# Recognition of an HTH crp-type domain-containing protein by a minibinder

The target is an HTH crp-type domain-containing protein from Betaproteobacteria.

Target sequence: MLRLDSPQAGGERFASLAIANDIVGCETLLFGVYTFSACALTDCEIVPWPEGEAGLAGDSLLATLARAQQRAAEVVALRGGQAVDRVLALVRLLVESDGQVVLPTRQAIADITDLRFETVSRVIKQLERSGILNPARVVGVHATRSFHYAG

Starting minibinder: MTFYVSTREEARAALREIFEEAERADDPDRLRFELDVAPGANIQFAVRRRRGRAARATIRFRNRRGRRR

This is the structural model for those sequences.
């Protein structure tokens, strides 16, 4: 997962997310410059798009546009409503097909969800106690960030 | 650390090096990389799933000699 930030006075502000199969940097086609910075917060690879191989030239532009529109709605939803629902929405964006999820740091989650660090910490502990997030061991990942999602 | 790229091929090579360095680092959260793209190159990037260790390096995309942003 990439966190996308826009520049502002005093630093950078959370603007959006990009996950697997998302495209970033399309604003260069409109403005001739990048207007966001990106930070990799969890497992991902970043490659120039398109890949250039016929077997990898998969999605239509309409499908890609629809995905970008859906992502924008999902990001907005991460920043409103009850704290537990915001954190769960982020978990569901990141969960793999096998139920494995690697979360960003609690501070990164707080920034993404517009919550206080302490609120995120309490919500994660609540989700662990209820059995929705179950600690799991993944090699090379901090133990507090790797879970199985039972929801 | 800043990588200066003007082509898709250069960007691919720079990104490969960034993720390899981050994967081998003892403290990847302290690594900061910048990918400085030549003005007018207009390179877009795809996000892919990566098997194994998470890359947690900070990567900033910006234009070399471009507009301020």
């Amino acid at each position: 997962m990439l966190r996308l930030d826009s520049p502002q006075a005093g630093g950078e502000r959370f603007a959006s997310l990009a996950i697997a199969n998302d495209i970033v940097g399309c604003e260069t086609l409109l403005f001739g410059v990048y207007t966001f910075s990106a930070c990799a917060l969890t497992d991902c690879e970043i490659v120039p798009w398109p890949e250039g191989e016929a077997g990898l030239a998969g999605d239509s532009l309409l499908a890609t546009l629809a995905r970008a529109q859906q992502r924008a709605a999902e990001v907005v939803a991460l920043r409103g409503g009850q704290a537990v629902d915001r954190v769960l929405a982020l978990v569901r964006l990141l969960v793999e097909s096998d139920g494995q999820v690697v979360l960003p740091t609690r501070q990164a989650i707080a920034d993404i969800t517009d919550l206080r660090f302490e609120t995120v910490s309490r919500v994660i502990k609540q989700l662990e106690r209820s059995g929705i997030l179950n600690p799991a061991r993944v090699v090379g990942v901090h133990a507090t960030r790797s879970f199985h999602y039972a929801g | 650390m800043t990588f200066y790229v003007s082509t898709r091929e250069e960007a691919r090579a720079a990104l490969r090096e960034i993720f390899e360095e981050a994967e081998r680092a003892d403290d990847p959260d302290r690594l900061r990389f910048e990918l400085d793209v030549a003005p007018g190159a207009n390179i877009q990037f795809a996000v892919r799933r990566r098997r194994g260790r998470a890359a947690r390096a900070t990567i900033r995309f910006r234009n070399r000699r471009g507009r301020r942003r």

All structures and effects on binding here are model predictions, with no assay behind them.

## The binder's strands and first helix

The first mutant is F45N/A57V. On the binder's third strand, F45 pairs its backbone with target V24 and rests against V24, Y34, I46 and V47; on the fourth, A57 pairs with target A40. The mutant is predicted to diminish binding sharply, and no reliable bound structure emerges. Replacing an aromatic ring with a small amide probably leaves a hydrophobic patch uncovered, although the two mutations are not tested separately.

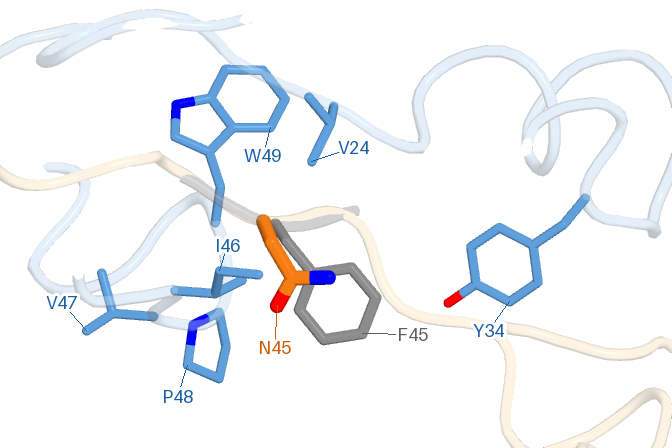
F45N near target V24, Y34, I46 and V47, with the old side chain gray, the new one orange and target residues blue. Each close-up shows one of several predicted models, with close polar atoms joined by dashes; the text follows the consensus of the predictions, so the two can differ.

R8S/L15I/R49Y again alters the starting design. In the binder's first helix, R8 hydrogen-bonds to the backbone of target W49 and P50, and L15 contacts target I46 and V47. Loop residue R49 meets target A20 and forms a salt bridge with E96. Binding is predicted to diminish. The binder's placement is uncertain, but serine's short reach and tyrosine's lack of charge are plausible costs.

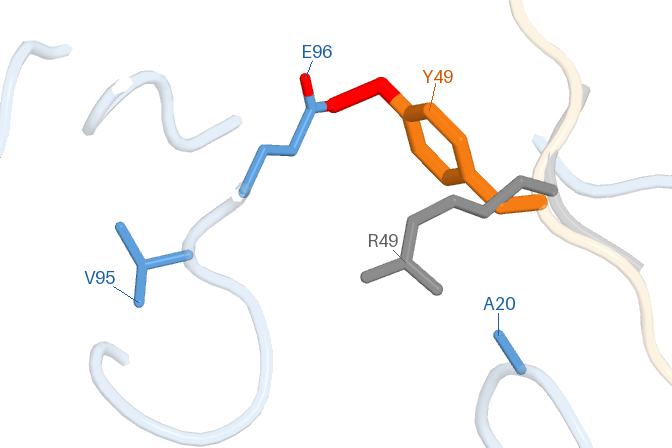
R49Y beside target A20, V95 and E96.

R8H/R53K revisits the same helix position and changes a loop arginine that grazes target D43 and G140. Predicted binding is essentially unchanged, so the starting design stays. H8 keeps the hydrogen bond to target W49 and leans on P48, while K53 makes no lasting contact. Neither arginine seems indispensable.

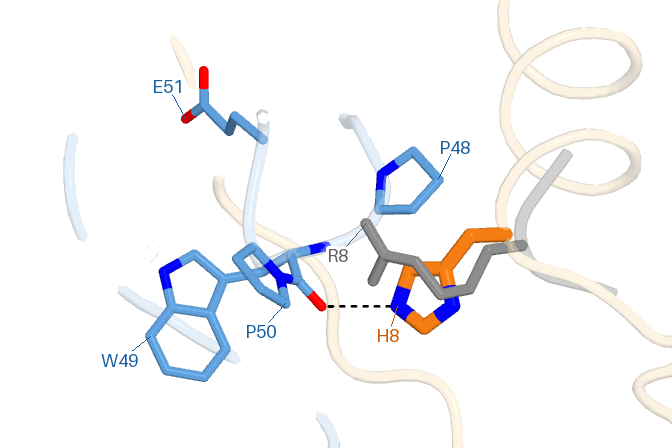
R8H with target P48, W49, P50 and E51.

In A54R/R60L/N63Y, the old A54 bonds through its backbone to target D43, R60 forms a salt bridge with target E12, and N63 touches target V33 and Y34, bonding to the latter's backbone. Predicted binding hardly moves, and the mutant is set aside. R54 lies against target D43 and G140, L60 skims S37 and A38, and Y63 still covers V33 and Y34. The lost polar bonds may matter little, or new packing may offset them.

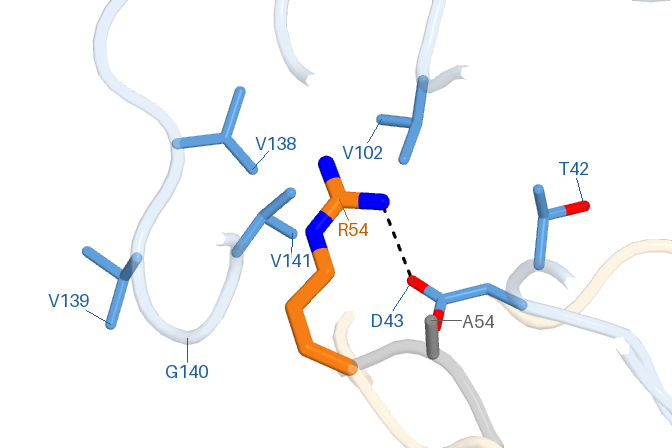
A54R near target T42, D43 and G140.

L15D/R53M/R67Q replaces the leucine facing target I46 and V47, the peripheral R53, and R67, which has no persistent partner. Together they are predicted to diminish binding. D15 lies against target E45, and binder F19 loses target I46; M53 and Q67 remain marginal. Repulsion between neighboring carboxylates, with poorer hydrophobic cover, is the likeliest cause.

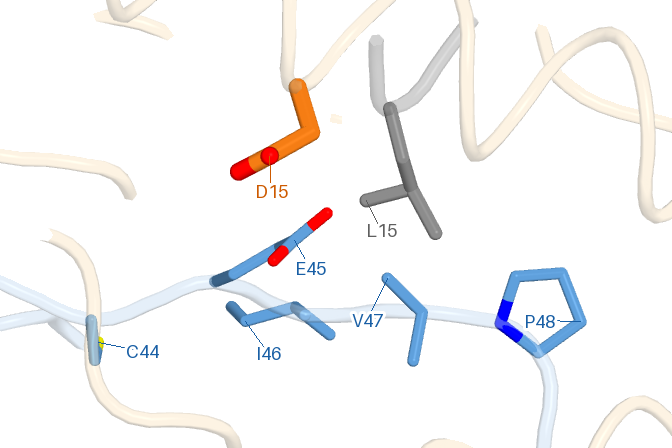
L15D beside target E45, I46 and V47.

A11E/L15N/R62D changes L15 along with A11, which brushes target P48, and R62, which brushes target Y34. This mutant is predicted to diminish binding. With no dependable complex to inspect, the reason is tentative: polar and acidic groups may be poorly suited to these largely nonpolar surroundings.

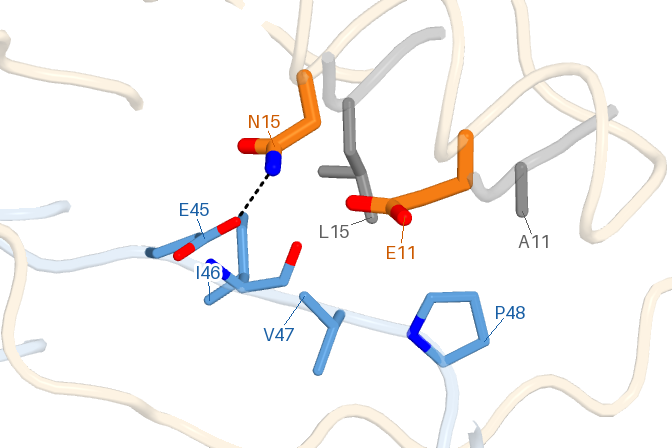
L15N and A11E near target E45, I46, V47 and P48.

F45L/V47L/I59V exchanges hydrophobic strand residues. Besides F45, it alters binder V47, which nestles among target L2, I19, A20 and C44 and pairs with N21 and D22, and I59, which pairs with target A38. The prediction is for diminished binding, with the docking unresolved. Hydrophobicity alone is apparently insufficient, and side-chain shape may matter too.

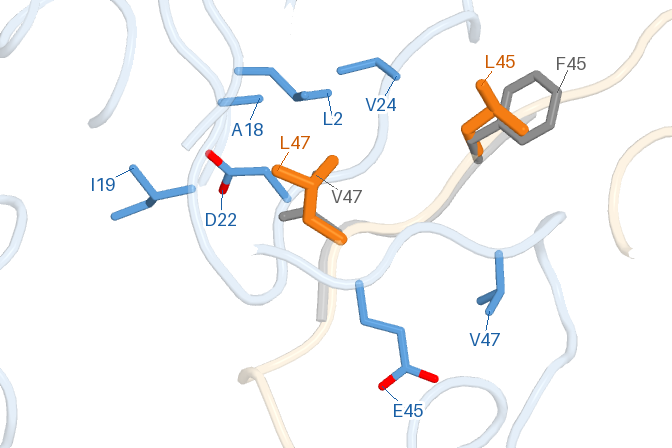
V47L and F45L amid target L2, I19, D22, V24 and V47.

## The third strand and the loop into the fourth

L15A/A46L shrinks the helix residue over target I46 and V47 and enlarges binder A46, which pairs with target V47 and touches W49. The pair is predicted to boost binding and becomes the running best. L46 retains the backbone pairing and spreads across target N21, V47, W49 and E51, while A15 still reaches I46. Binder R50 gains a salt bridge with target E45. Leucine probably fills space that alanine left open, though A15 may share the credit; position 15 evidently need not be large.

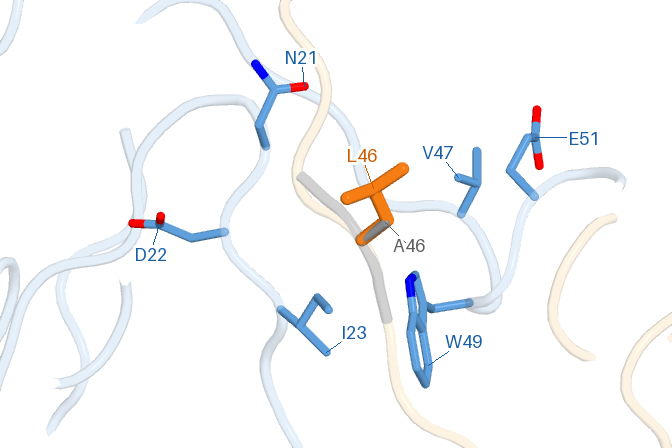
A46L among target N21, I23, V47, W49 and E51.

A54S/R56G/A57V acts where the binder's loop enters its fourth strand. A54 and A57 make backbone bonds to target D43 and A40, respectively, while R56 touches target L41 and sits near the like-charged R145. The mutant is predicted to boost binding, and it takes over as the running best. S54 adds a hydrogen bond to the backbone of target C44, G56 joins V57 in pairing with A40, and binder A55 engages T42 and D43. Removing the arginine plausibly relieves repulsion and lets the backbones approach. The presence of V57 here also points to F45N as the earlier liability.

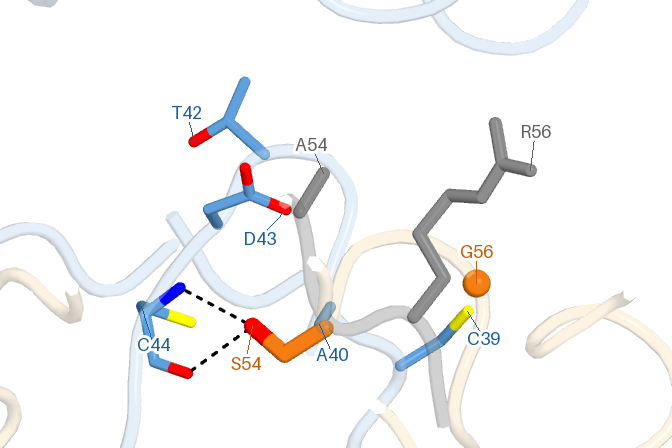
A54S and R56G near target A40, T42, D43 and C44, with the old binder overlaid on the new pose.

R48H/V57I/F61S alters V57 and two residues with broader contacts. Binder R48 pairs with target E45 and forms salt bridges with E45 and E51; F61 lies against target Y34, F36 and I46. A steep drop in binding is predicted. H48 and I57 keep their backbone pairing, but the salt bridges vanish. S61 shifts to target V33 and the Y34 backbone, and binder F45 loses Y34. Losing both charge complementarity and aromatic packing could explain the decline.

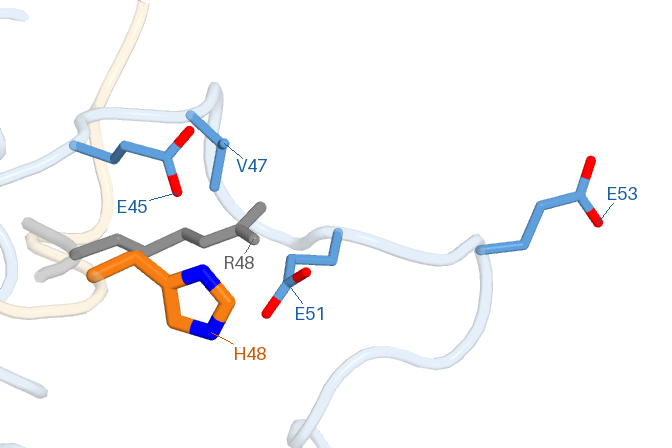
R48H beside target E45, V47 and E51.

## The helix tip and the surface around target Y34

R8Q/V37L/G56R changes the binder's arginine at target W49 and P50, its valine against target Y34, and its glycine paired with target A40. The combination is predicted to diminish binding greatly. Q8 still bonds to target W49 and L37 still meets Y34, but R56 only grazes A40 and L41. Binder S54 loses its backbone bond to target D43, and F45 loses Y34. The restored arginine may push the paired strands apart.

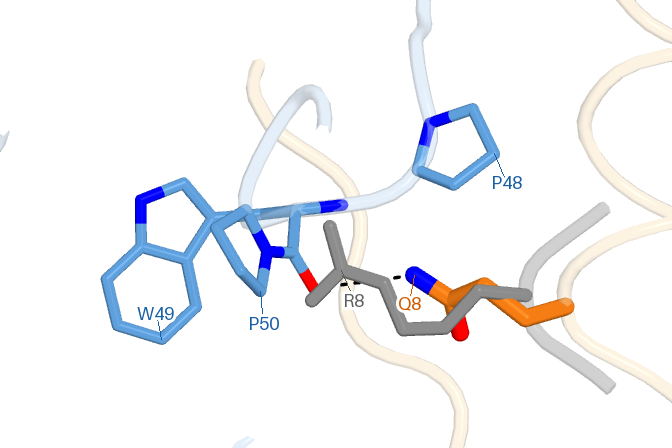
R8Q near target P48, W49 and P50.

R8F/Q44H/G56Y revisits R8 and G56 and adds binder Q44, which contacts target I23, G25, C26, L29 and W49, hydrogen-bonds to T28 and pairs with the W49 backbone. Predicted binding diminishes sharply. F8 lies across target P48, W49 and P50 without hydrogen bonding, and H44 preserves the bonds to T28 and W49. Y56 rests on target L41 instead of pairing with A40, and binder F45 again leaves Y34. Bulk at position 56 is a recurring suspect, though not an isolated one.

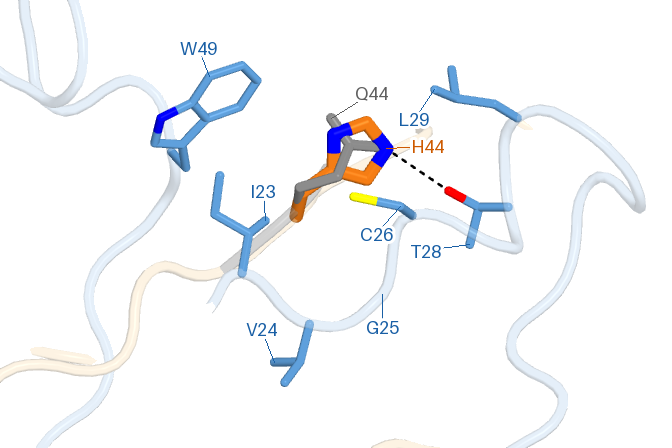
Q44H beside target G25, C26, T28, L29 and W49.

F19A/V57I/N63S replaces the helix phenylalanine covering target C44, E45 and I46, the valine paired with A40, and the asparagine at V33 and Y34. These mutations are predicted to diminish binding substantially. A19 has no stable partner, I57 loses the pairing, and S63 only skims target Y34. Binder A15 also slips off target I46, suggesting that the helix relies on F19 to stay seated.

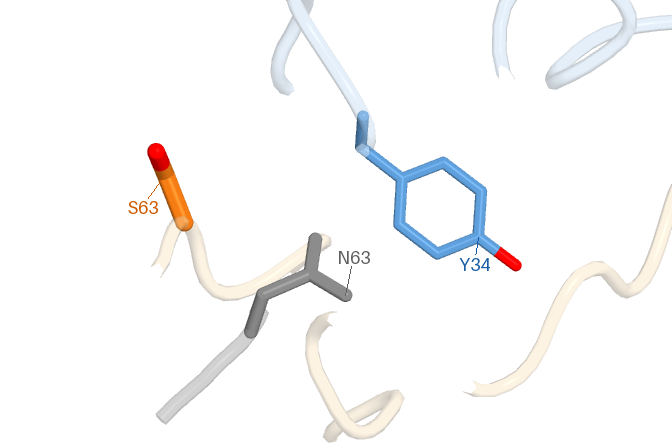
N63S near target Y34, with the old binder overlaid on the new pose.

Q44P/R62F/N63V changes the loop glutamine bonded to target T28, the arginine brushing target Y34, and the asparagine bonded to that tyrosine's backbone. Here the mutations are predicted to boost binding, giving a new running best. P44 gives up the T28 bond but keeps target C26, L29 and the W49 backbone pairing. V63 contacts target V33 and Y34, while F62 remains peripheral. Binder N42 and I43 gain target T28 and P48, respectively. Proline may stiffen the loop in a useful shape, and valine suits both a strand and a nonpolar surface.

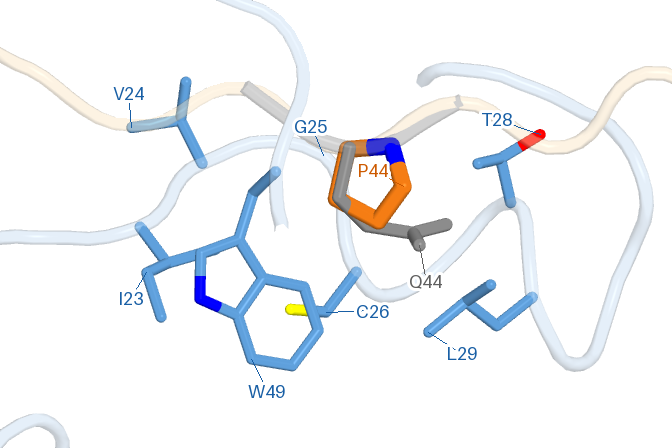
Q44P beside target C26, T28, L29 and W49.

A11K/R53Q/F62A alters three lightly engaged binder residues: A11 near target P48, R53 near D43 and G140, and F62 near Y34. Binding is predicted to diminish severely. K11 reaches target P48 and hydrogen-bonds to Y34, Q53 grazes D43, and A62 is out of contact. Meanwhile binder R8 loses its bond to target W49, and V37 loses Y34. The long lysine may displace its neighbors, though the contacts do not settle the cause.

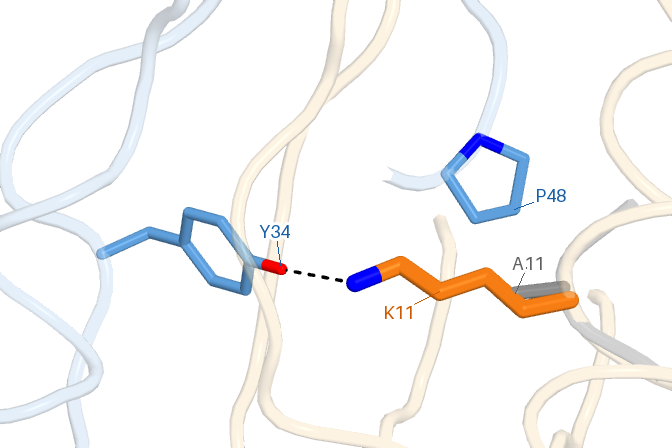
A11K with target Y34 and P48.

L46I/G56V/F61W changes the binder's leucine against target N21, I23, V47, W49 and E51, its glycine paired with A40, and its phenylalanine against Y34, F36 and I46. The predicted result is greatly diminished binding. I46 keeps the leucine's partners, but V56 loses the pairing and W61 trades target F36 and I46 for V24. Binder F19 and F45 lose target I46 and Y34, respectively. Crowding at positions 56 and 61 seems a likelier cause than the isoleucine.

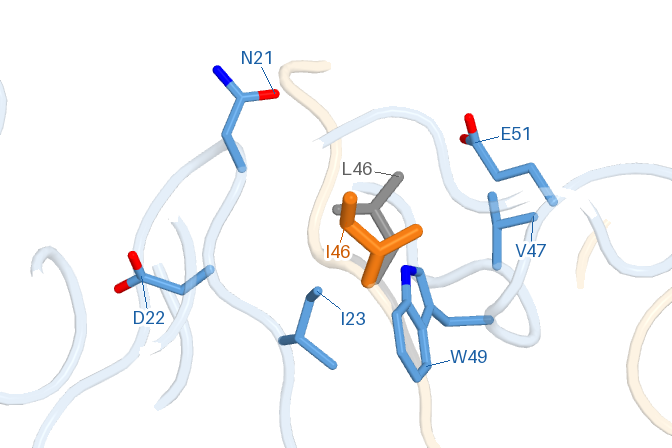
L46I among target N21, I23, V47, W49 and E51.

## What the target wants from a binder

The best design overall carries L15A/Q44P/A46L/A54S/R56G/A57V/R62F/N63V, which together are predicted to boost binding greatly over the start, with a confidently modelled interface.

Final minibinder: MTFYVSTREEARAAAREIFEEAERADDPDRLRFELDVAPGANIPFLVRRRRGRSAGVTIRFFVRRGRRR

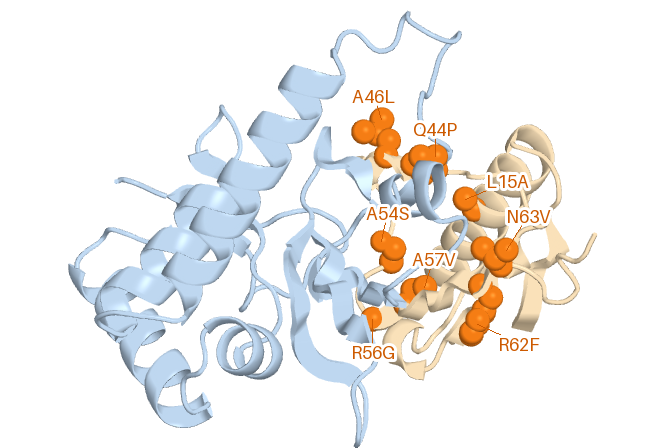
The final complex, with the target pale blue, the binder pale orange and side chains that differ from the start as orange spheres.

The predictions favor backbone pairing along binder residues 44–48 and 56–59, supported by well-fitted hydrophobic side chains. These include F45 and F61 against target Y34 and I46, F19 against C44 and I46, V47 near L2, I19 and A20, and L46 near W49. Proline at binder position 44 and valine at 63 suit the nonpolar edges. Binder R48, R49 and R50 complement target E45, E51 and E96, while the compact S54, G56 and V57 accompany close backbone contact from target A40 to C44. Because mutations came in groups, these individual preferences remain inferences.

The predictions disfavor replacing the binder's interface phenylalanines, putting an acidic or polar residue at 15, placing a long charged side chain at 11, or restoring any of the tested side chains at 56. New contacts deserve particular caution when they come at the cost of strand pairing or the packing around target Y34.